# Reworking a Minibinder Against a Ribosomal RNA Methyltransferase

The target is ribosomal RNA large subunit methyltransferase H from a Bacteroidales bacterium; the chain shown may be one domain of it.

Target sequence: MNIVLLCMGKTQMPYLKEGIHDYEKRLKHYVRFARIELPDLKNTASTPIPSIKEKEGKQLLKQVKSGDHLILFDERGSTYTSKQMSFQIEQHLQKGTKRLVFAIGGAYGFSEEIKNRAQETWSLSSLTFPHQLVRLLCIEQIYRCFTIIKRENYHHE

Starting binder, the first working design: GKSAREILEEAKEELEELLEEPGTLREKVDAFKESLAERPMVEALEDDLEMFVNIMDSYADIGENASEELKEFGVVMFESMVEYLEKNQ

Predicted starting complex, target first:
């Protein structure tokens, strides 16, 4: 199974770069993992927010293949504990999901088009975070899920 | 007793003080984790605080080059937690 973390926009905040890189490195020991950061839209100063969201959604969808299982990270999604998330990821491993794609939108969130394509929507927390911080939190939680899965498999021996 | 906001503000101030002290980033993070464990639990934020601690451990493992990154990360996390409490209390 390949896991893809798909982000609308580049990570520009300096305090996130080392943390994201460290978790990416750790996660690659457990699973094939790729992080894709799409370029920010240009010339948006006069563009209405709904139009920005639709353009971002189209860019995100270009990276999503027909067979992908797409999960959006959105504060209005289902809130799972790390153990519950690990169970969901383990189910994908067991049923042979080819590509599991986690998407993080831009500052304005997701368009209806990408919401309709998504199989699931997950929330990390009831808190509101700056959208770039969500990237670090997401990758930490995905990594945590694999540590939980490995620990449980070890105890089953 | 102390409000959830007071607990968070005290924890934030302690982290800021610890980061200014001599010692390794690992020592500072470990001291903060012990101090946080002794504080009253803010149940609404238990999972968020766990994520916060896990990421602080990652920065401590990176080492001294991540000290300023941890400081800024902490500020943003505490601001998000306080904002949540203000909207939900």
């Amino acid at each position: 199974m390949n896991i893809v973390l798909l982000c609308m926009g580049k990570t520009q905040m300096p305090y996130l770069k080392e943390g994201i890189h460290d978790y990416e490195k750790r996660l690659k020991h457990y699973v094939r993992f790729a992080r894709i950061e799409l370029p920010d839209l240009k010339n948006t100063a006069s563009t209405p927010i709904p139009s920005i969201k639709e353009k971002e959604g189209k860019q995100l969808l270009k990276q999503v293949k027909s067979g992908d299982h797409l999960i959006l990270f959105d504060e209005r999604g289902s809130t799972y504990t790390s153990k519950q998330m690990s169970f969901q990821i383990e189910q994908h491993l067991q049923k042979g999901t080819k590509r599991l794609v986690f998407a993080i939108g831009g500052a304005y969130g997701f368009s209806e088009e990408i919401k309709n394509r998504a199989q699931e929507t997950w929330s990390l927390s009831s808190l509101t975070f700056p959208h770039q911080l969500v990237r670090l939190l997401c990758i930490e939680q995905i990594y945590r899920c694999f540590t939980i899965i490995k620990r449980e498999n070890y105890h089953h021996e | 007793g102390k409000s959830a906001r007071e607990i968070l503000e005290e924890a934030k101030e302690e982290l800021e003080e610890l980061l200014e002290e001599p010692g390794t980033l690992r020592e500072k993070v470990d001291a903060f984790k012990e101090s946080l464990a002794e504080r009253p639990m803010v149940e609404a934020l238990e999972d968020d605080l766990e994520m916060f601690v896990n990421i602080m451990d990652s920065y401590a493992d990176i080492g001294e080059n991540a000290s300023e990154e941890l400081k800024e990360f902490g500020v943003v996390m505490f601001e998000s937690m306080v904002e949540y409490l203000e909207k939900n209390q």

Every structure and every binding outcome below is computed from a modelled interface, not measured in a laboratory.

## I55→A

I55 lies on the binder's helix 3, where it packs against the target's Y23, L136 and E140. The mutation cuts this branched side chain back to a single methyl group.

The variant I55→A shows a large predicted affinity loss, and the working design stays as it was. The model does not settle on a reliable placement for A55, so its contacts cannot be read. Alanine probably offers too little nonpolar surface for this site.

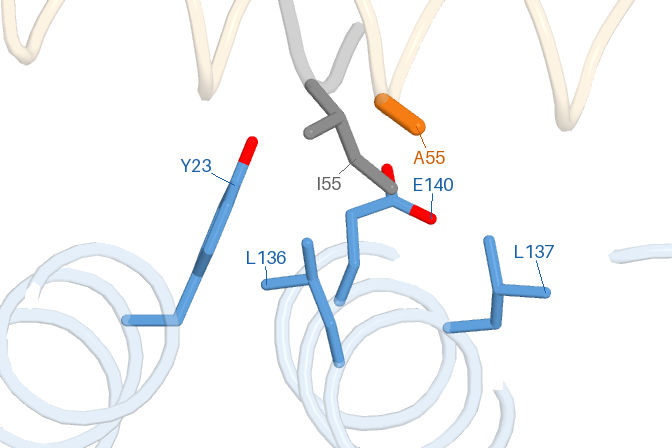
I55→A near target residues Y23, L136, L137 and E140, with the old side chain in gray, the new one in orange and the target in blue. The close-ups each come from a single predicted structure, whose polar contacts are dashed; the text follows the consensus of the predictions, so the two can differ.

## Y59→R

Y59, also on helix 3, hydrogen-bonds through its side chain to the backbone of the target's Y15 and packs on G19. The mutation replaces an aromatic residue with a long, positively charged one.

For binding to the target, Y59→R is predicted to be detrimental, and it is not kept. R59 forms a salt bridge with the target's D22 and packs on Y23, but the contacts to Y15 and G19 are gone. Nearby, the binder's N54 loses its hydrogen bonds to Y23 and E140. The new charge pairing probably does not repay those losses.

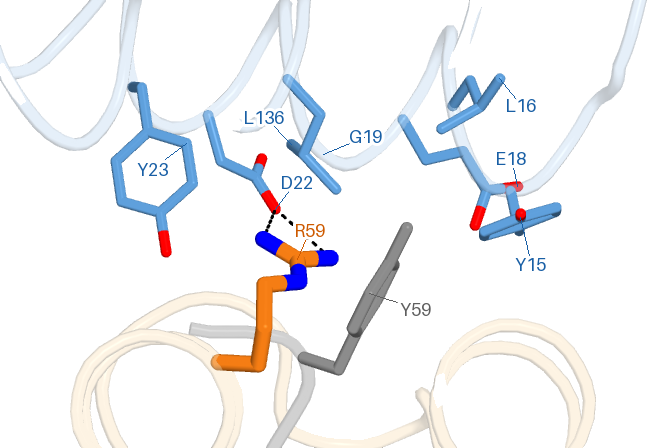
Y59→R beside target residues Y15, G19, D22 and Y23.

## S58→Q

S58 on helix 3 hydrogen-bonds to the target's D22 and packs on Y23. Glutamine is still polar and uncharged, but longer.

Binding to the target under S58→Q is predicted to be severely impaired, so S58 stays. Q58 keeps both original contacts and adds G19, while the binder's M81 loses its packing on L127. These contacts do not account for so large a drop; the extra length may be poorly tolerated.

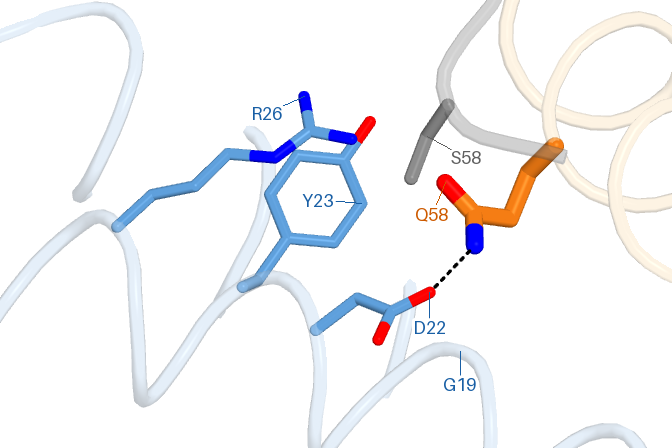
S58→Q facing target residues G19, D22, Y23 and R26.

## Y84→K

Y84, on helix 4, packs on the target's S126 and L127. Lysine exchanges its aromatic ring for a flexible, charged chain.

Y84→K is predicted to be strongly destabilizing for binding, and the working design is unchanged. K84 makes only marginal contact with S125. The binder's S80 and M81 also lose contacts, to the backbone of T128 and to L127, although M51 now reaches L137. The likely cause is the loss of aromatic surface against L127.

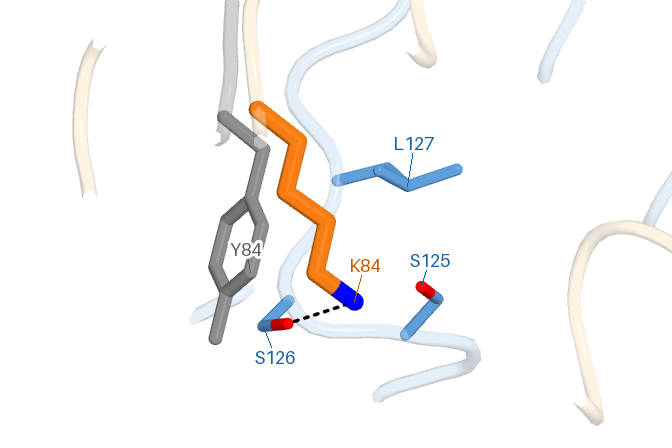
Y84→K beside target residues S125, S126 and L127.

## Y59→F

This variant returns to Y59, with its side-chain hydrogen bond to the Y15 backbone and its packing on G19. Phenylalanine keeps the ring and removes only the hydroxyl.

The variant Y59→F shows a large predicted affinity loss and is set aside. No dependable position emerges for F59, so its contacts remain unknown. Since the hydroxyl is the only group removed, its hydrogen bond probably matters here.

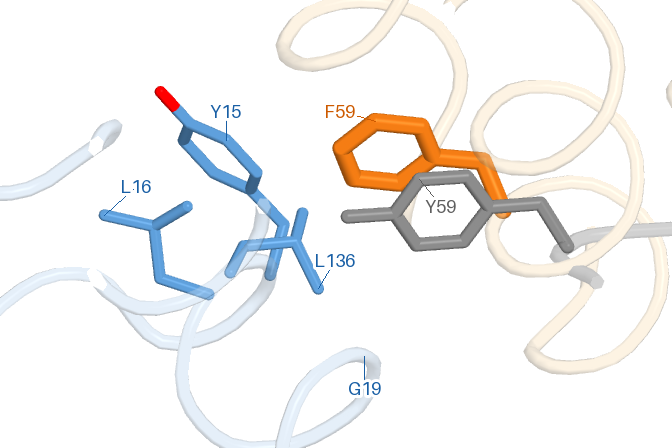
Y59→F near target residues Y15, L16, G19 and L136.

## S58→I

Here S58, which bonds to the target's D22 and packs on Y23, becomes a bulkier, nonpolar isoleucine.

For binding to the target, S58→I is predicted to be detrimental, and serine is retained. I58 packs on D22, Y23 and R26 but cannot hydrogen-bond through its side chain. As glutamine kept that bond and still did badly, added size is probably part of the problem.

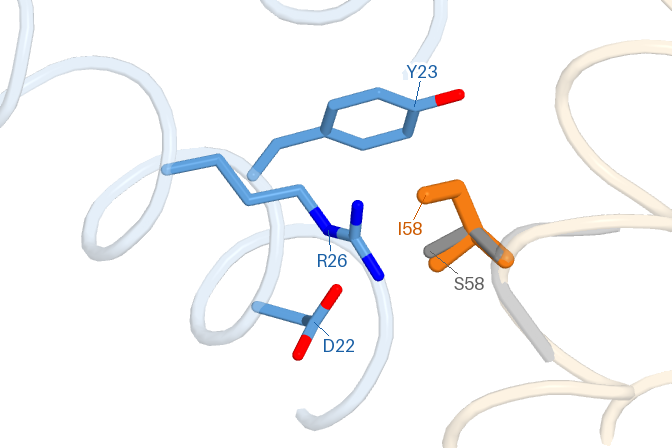
S58→I against target residues D22, Y23 and R26.

## D48→W

D48 on helix 3 hydrogen-bonds to the target's S125 and packs on L127. Tryptophan is far larger, aromatic and uncharged.

Binding to the target under D48→W is predicted to be severely impaired, and D48 remains. W48 has no trustworthy modelled placement. The site probably suits a small, acidic side chain better than a bulky ring.

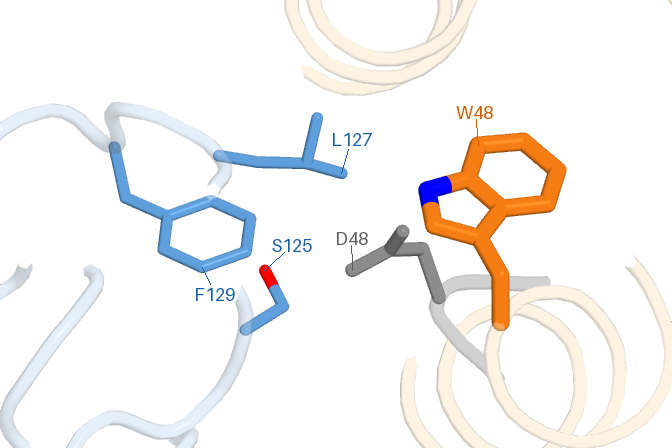
D48→W near target residues S125, L127 and F129.

## F73→A

F73 on helix 4 packs on the target's Y15, L133 and L136. Alanine removes the entire ring.

F73→A is predicted to be strongly destabilizing for binding, and the working design keeps its phenylalanine. The model gives no reliable view of A73's contacts. The simplest inference is that this greasy patch needs a large nonpolar partner.

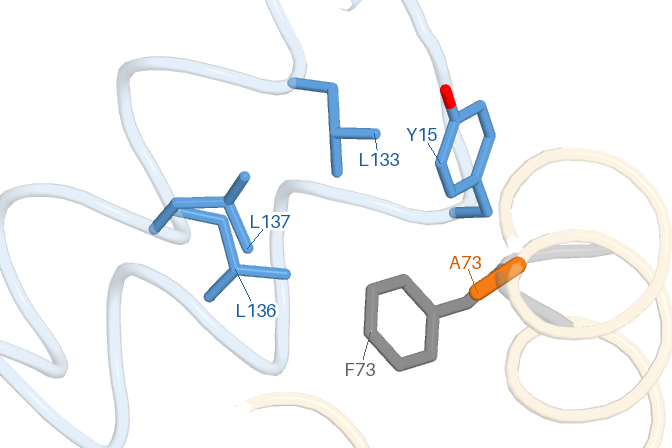
F73→A, laid onto the earlier design's pose, near target residues Y15, L133, L136 and L137.

## I62→L

I62 on helix 3 packs on the target's E18 and D22. Leucine has the same size and nonpolar character, with its branch point one carbon further out.

The variant I62→L shows a predicted affinity gain, and it becomes the working design. L62 touches the same two residues, so the contacts do not explain the improvement; the change in side-chain shape may suit the site better.

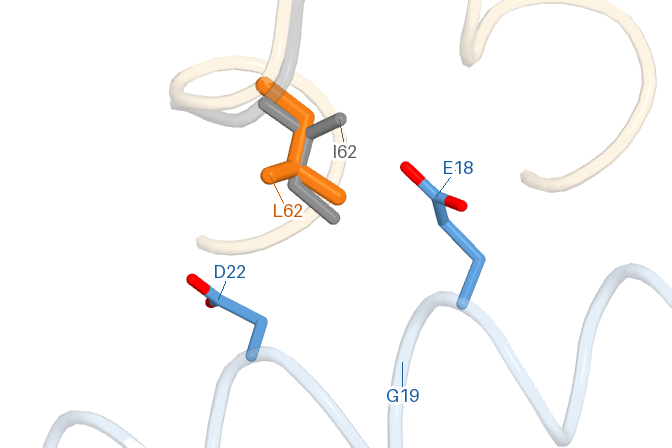
I62→L beside target residues E18, G19 and D22.

## S58→L

In the updated design, S58 still bonds to D22 and packs on Y23. This mutation introduces leucine.

For binding to the target, S58→L is predicted to be detrimental, and it is not carried forward. L58 packs on G19, D22, Y23 and R26, touching more residues than serine did, but the hydrogen bond is lost. Again, a larger side chain appears unwelcome.

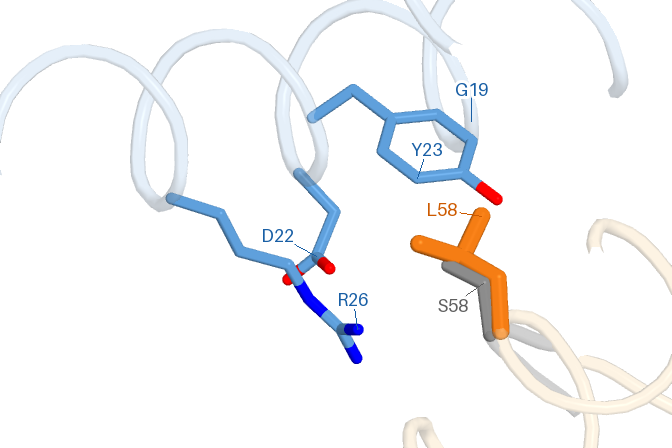
S58→L facing target residues G19, D22, Y23 and R26.

## M51→L

M51 on helix 3 packs on the target's Q141. Leucine is also nonpolar, but shorter and branched.

Binding to the target under M51→L is predicted to be impaired, so methionine stays. L51 packs on L137, E140 and Q141, a broader set than before. The contacts therefore do not explain the loss.

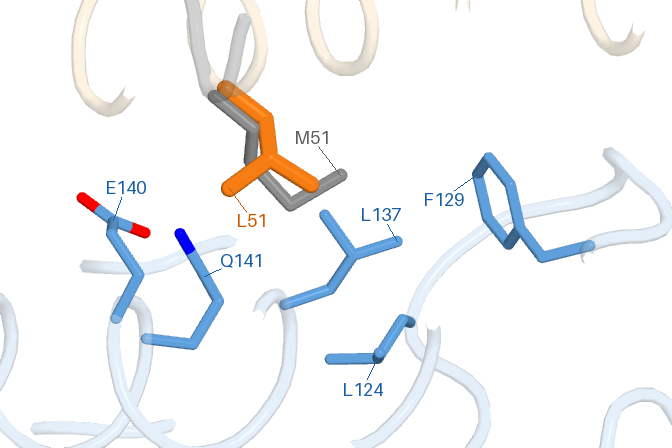
M51→L near target residues L124, F129, L137, E140 and Q141.

## L62→K

L62, the leucine now in the working design, packs on the target's E18 and D22. Lysine brings a positive charge to these two acidic residues.

L62→K is predicted to be strongly destabilizing for binding, and L62 is kept. K62 retains both contacts and adds a salt bridge with E18. Elsewhere, M77 gains L137 and M81 loses L127. The attraction is evidently not enough in the model; losing a purely nonpolar side chain may cost more.

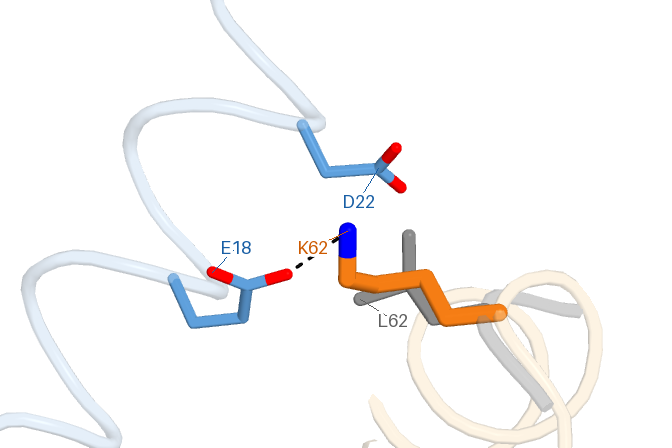
L62→K beside target residues E18 and D22.

## D61→M

D61 on helix 3 forms a salt bridge with the target's R26. Methionine is uncharged and cannot.

The variant D61→M shows predicted affinity parity, and the working design keeps D61. M61 only grazes R26, while the binder's S58 gains a hydrogen bond to R26 and S80 loses its bond to the T128 backbone. The original salt bridge probably contributes little net benefit, or its loss is offset.

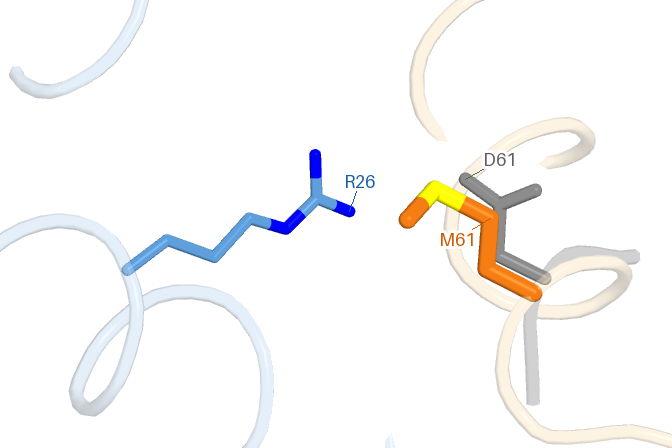
D61→M near target residue R26.

## E69→L

E69 on helix 4 packs on the target's Y15 in the working design. Leucine replaces its negative charge with a nonpolar side chain.

For binding to the target, E69→L is predicted to be beneficial, and it is carried forward. L69 packs on P14, Y15 and E18. M51 gains L137, while L62 loses E18 and S80 loses its bond to the T128 backbone. A nonpolar side chain probably suits P14 and Y15 better, and it avoids placing a second acid near E18.

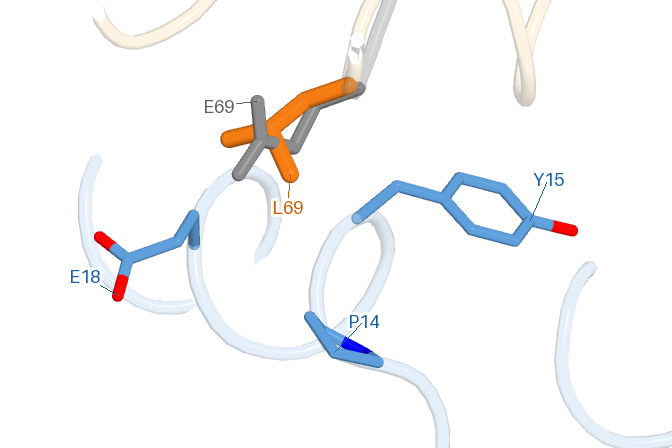
E69→L against target residues P14, Y15 and E18.

## I55→A in the updated design

The first mutation is now tried alongside L62 and L69. I55 still packs on the target's Y23, L136 and E140.

Binding to the target under I55→A is predicted to be severely impaired, and I55 stays. A55 scarcely meets R144, and the whole binder shifts. M51 moves from L137 and Q141 to L124 and F129, L45 leaves L127, and N54's backbone bonds to R144. Isoleucine's bulk probably helps hold the preferred pose.

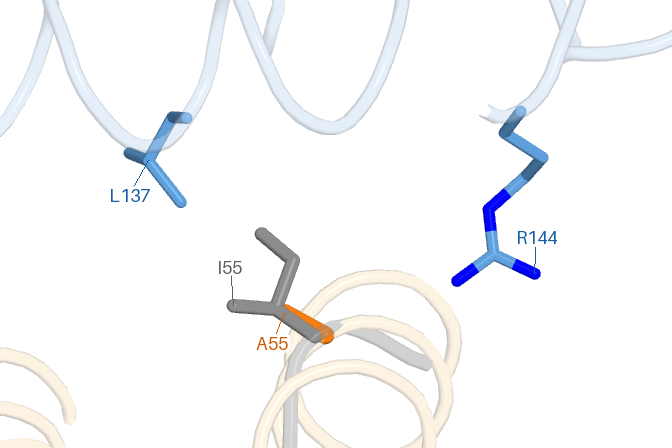
I55→A near target residues L137 and R144, with the old binder laid onto the new pose.

## The final design

The best design carries I62→L + E69→L and is predicted to bind far better than the starting design. Each mutation gave a predicted gain when it was added.

Final binder: GKSAREILEEAKEELEELLEEPGTLREKVDAFKESLAERPMVEALEDDLEMFVNIMDSYADLGENASELLKEFGVVMFESMVEYLEKNQ

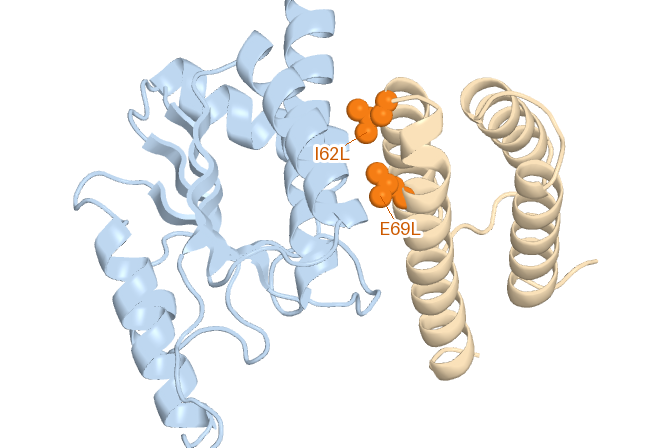
The whole final complex, with the target in pale blue, the binder in pale orange and the side chains changed from the start as orange spheres.

## What this target wants from a binder

The predictions favor a nonpolar core. I55 should remain large enough to fill the site by Y23, L136 and E140, and F73 should keep its bulk against Y15, L133 and L136. Alanine is heavily penalized at both. At position 84, an aromatic residue is favored over lysine beside S126 and L127.

Polar groups matter at particular points. Y59 appears to need both its ring and its hydroxyl, since neither phenylalanine nor arginine substitutes. S58 is best left small and polar: glutamine, isoleucine and leucine all lose. D48 should not become tryptophan, though smaller replacements are untested.

Around E18, opposite charge is not a reliable guide. Leucine is favored at 62 over isoleucine and especially lysine, and at 69 over glutamate. Position 61 tolerates methionine, so its salt bridge with R26 looks dispensable. M51 is preferred to leucine for reasons the contacts leave open.

The broader lesson is to preserve nonpolar bulk and well-placed hydrogen bonds, and not to assume that more contacts, or a new salt bridge, will mean stronger predicted binding.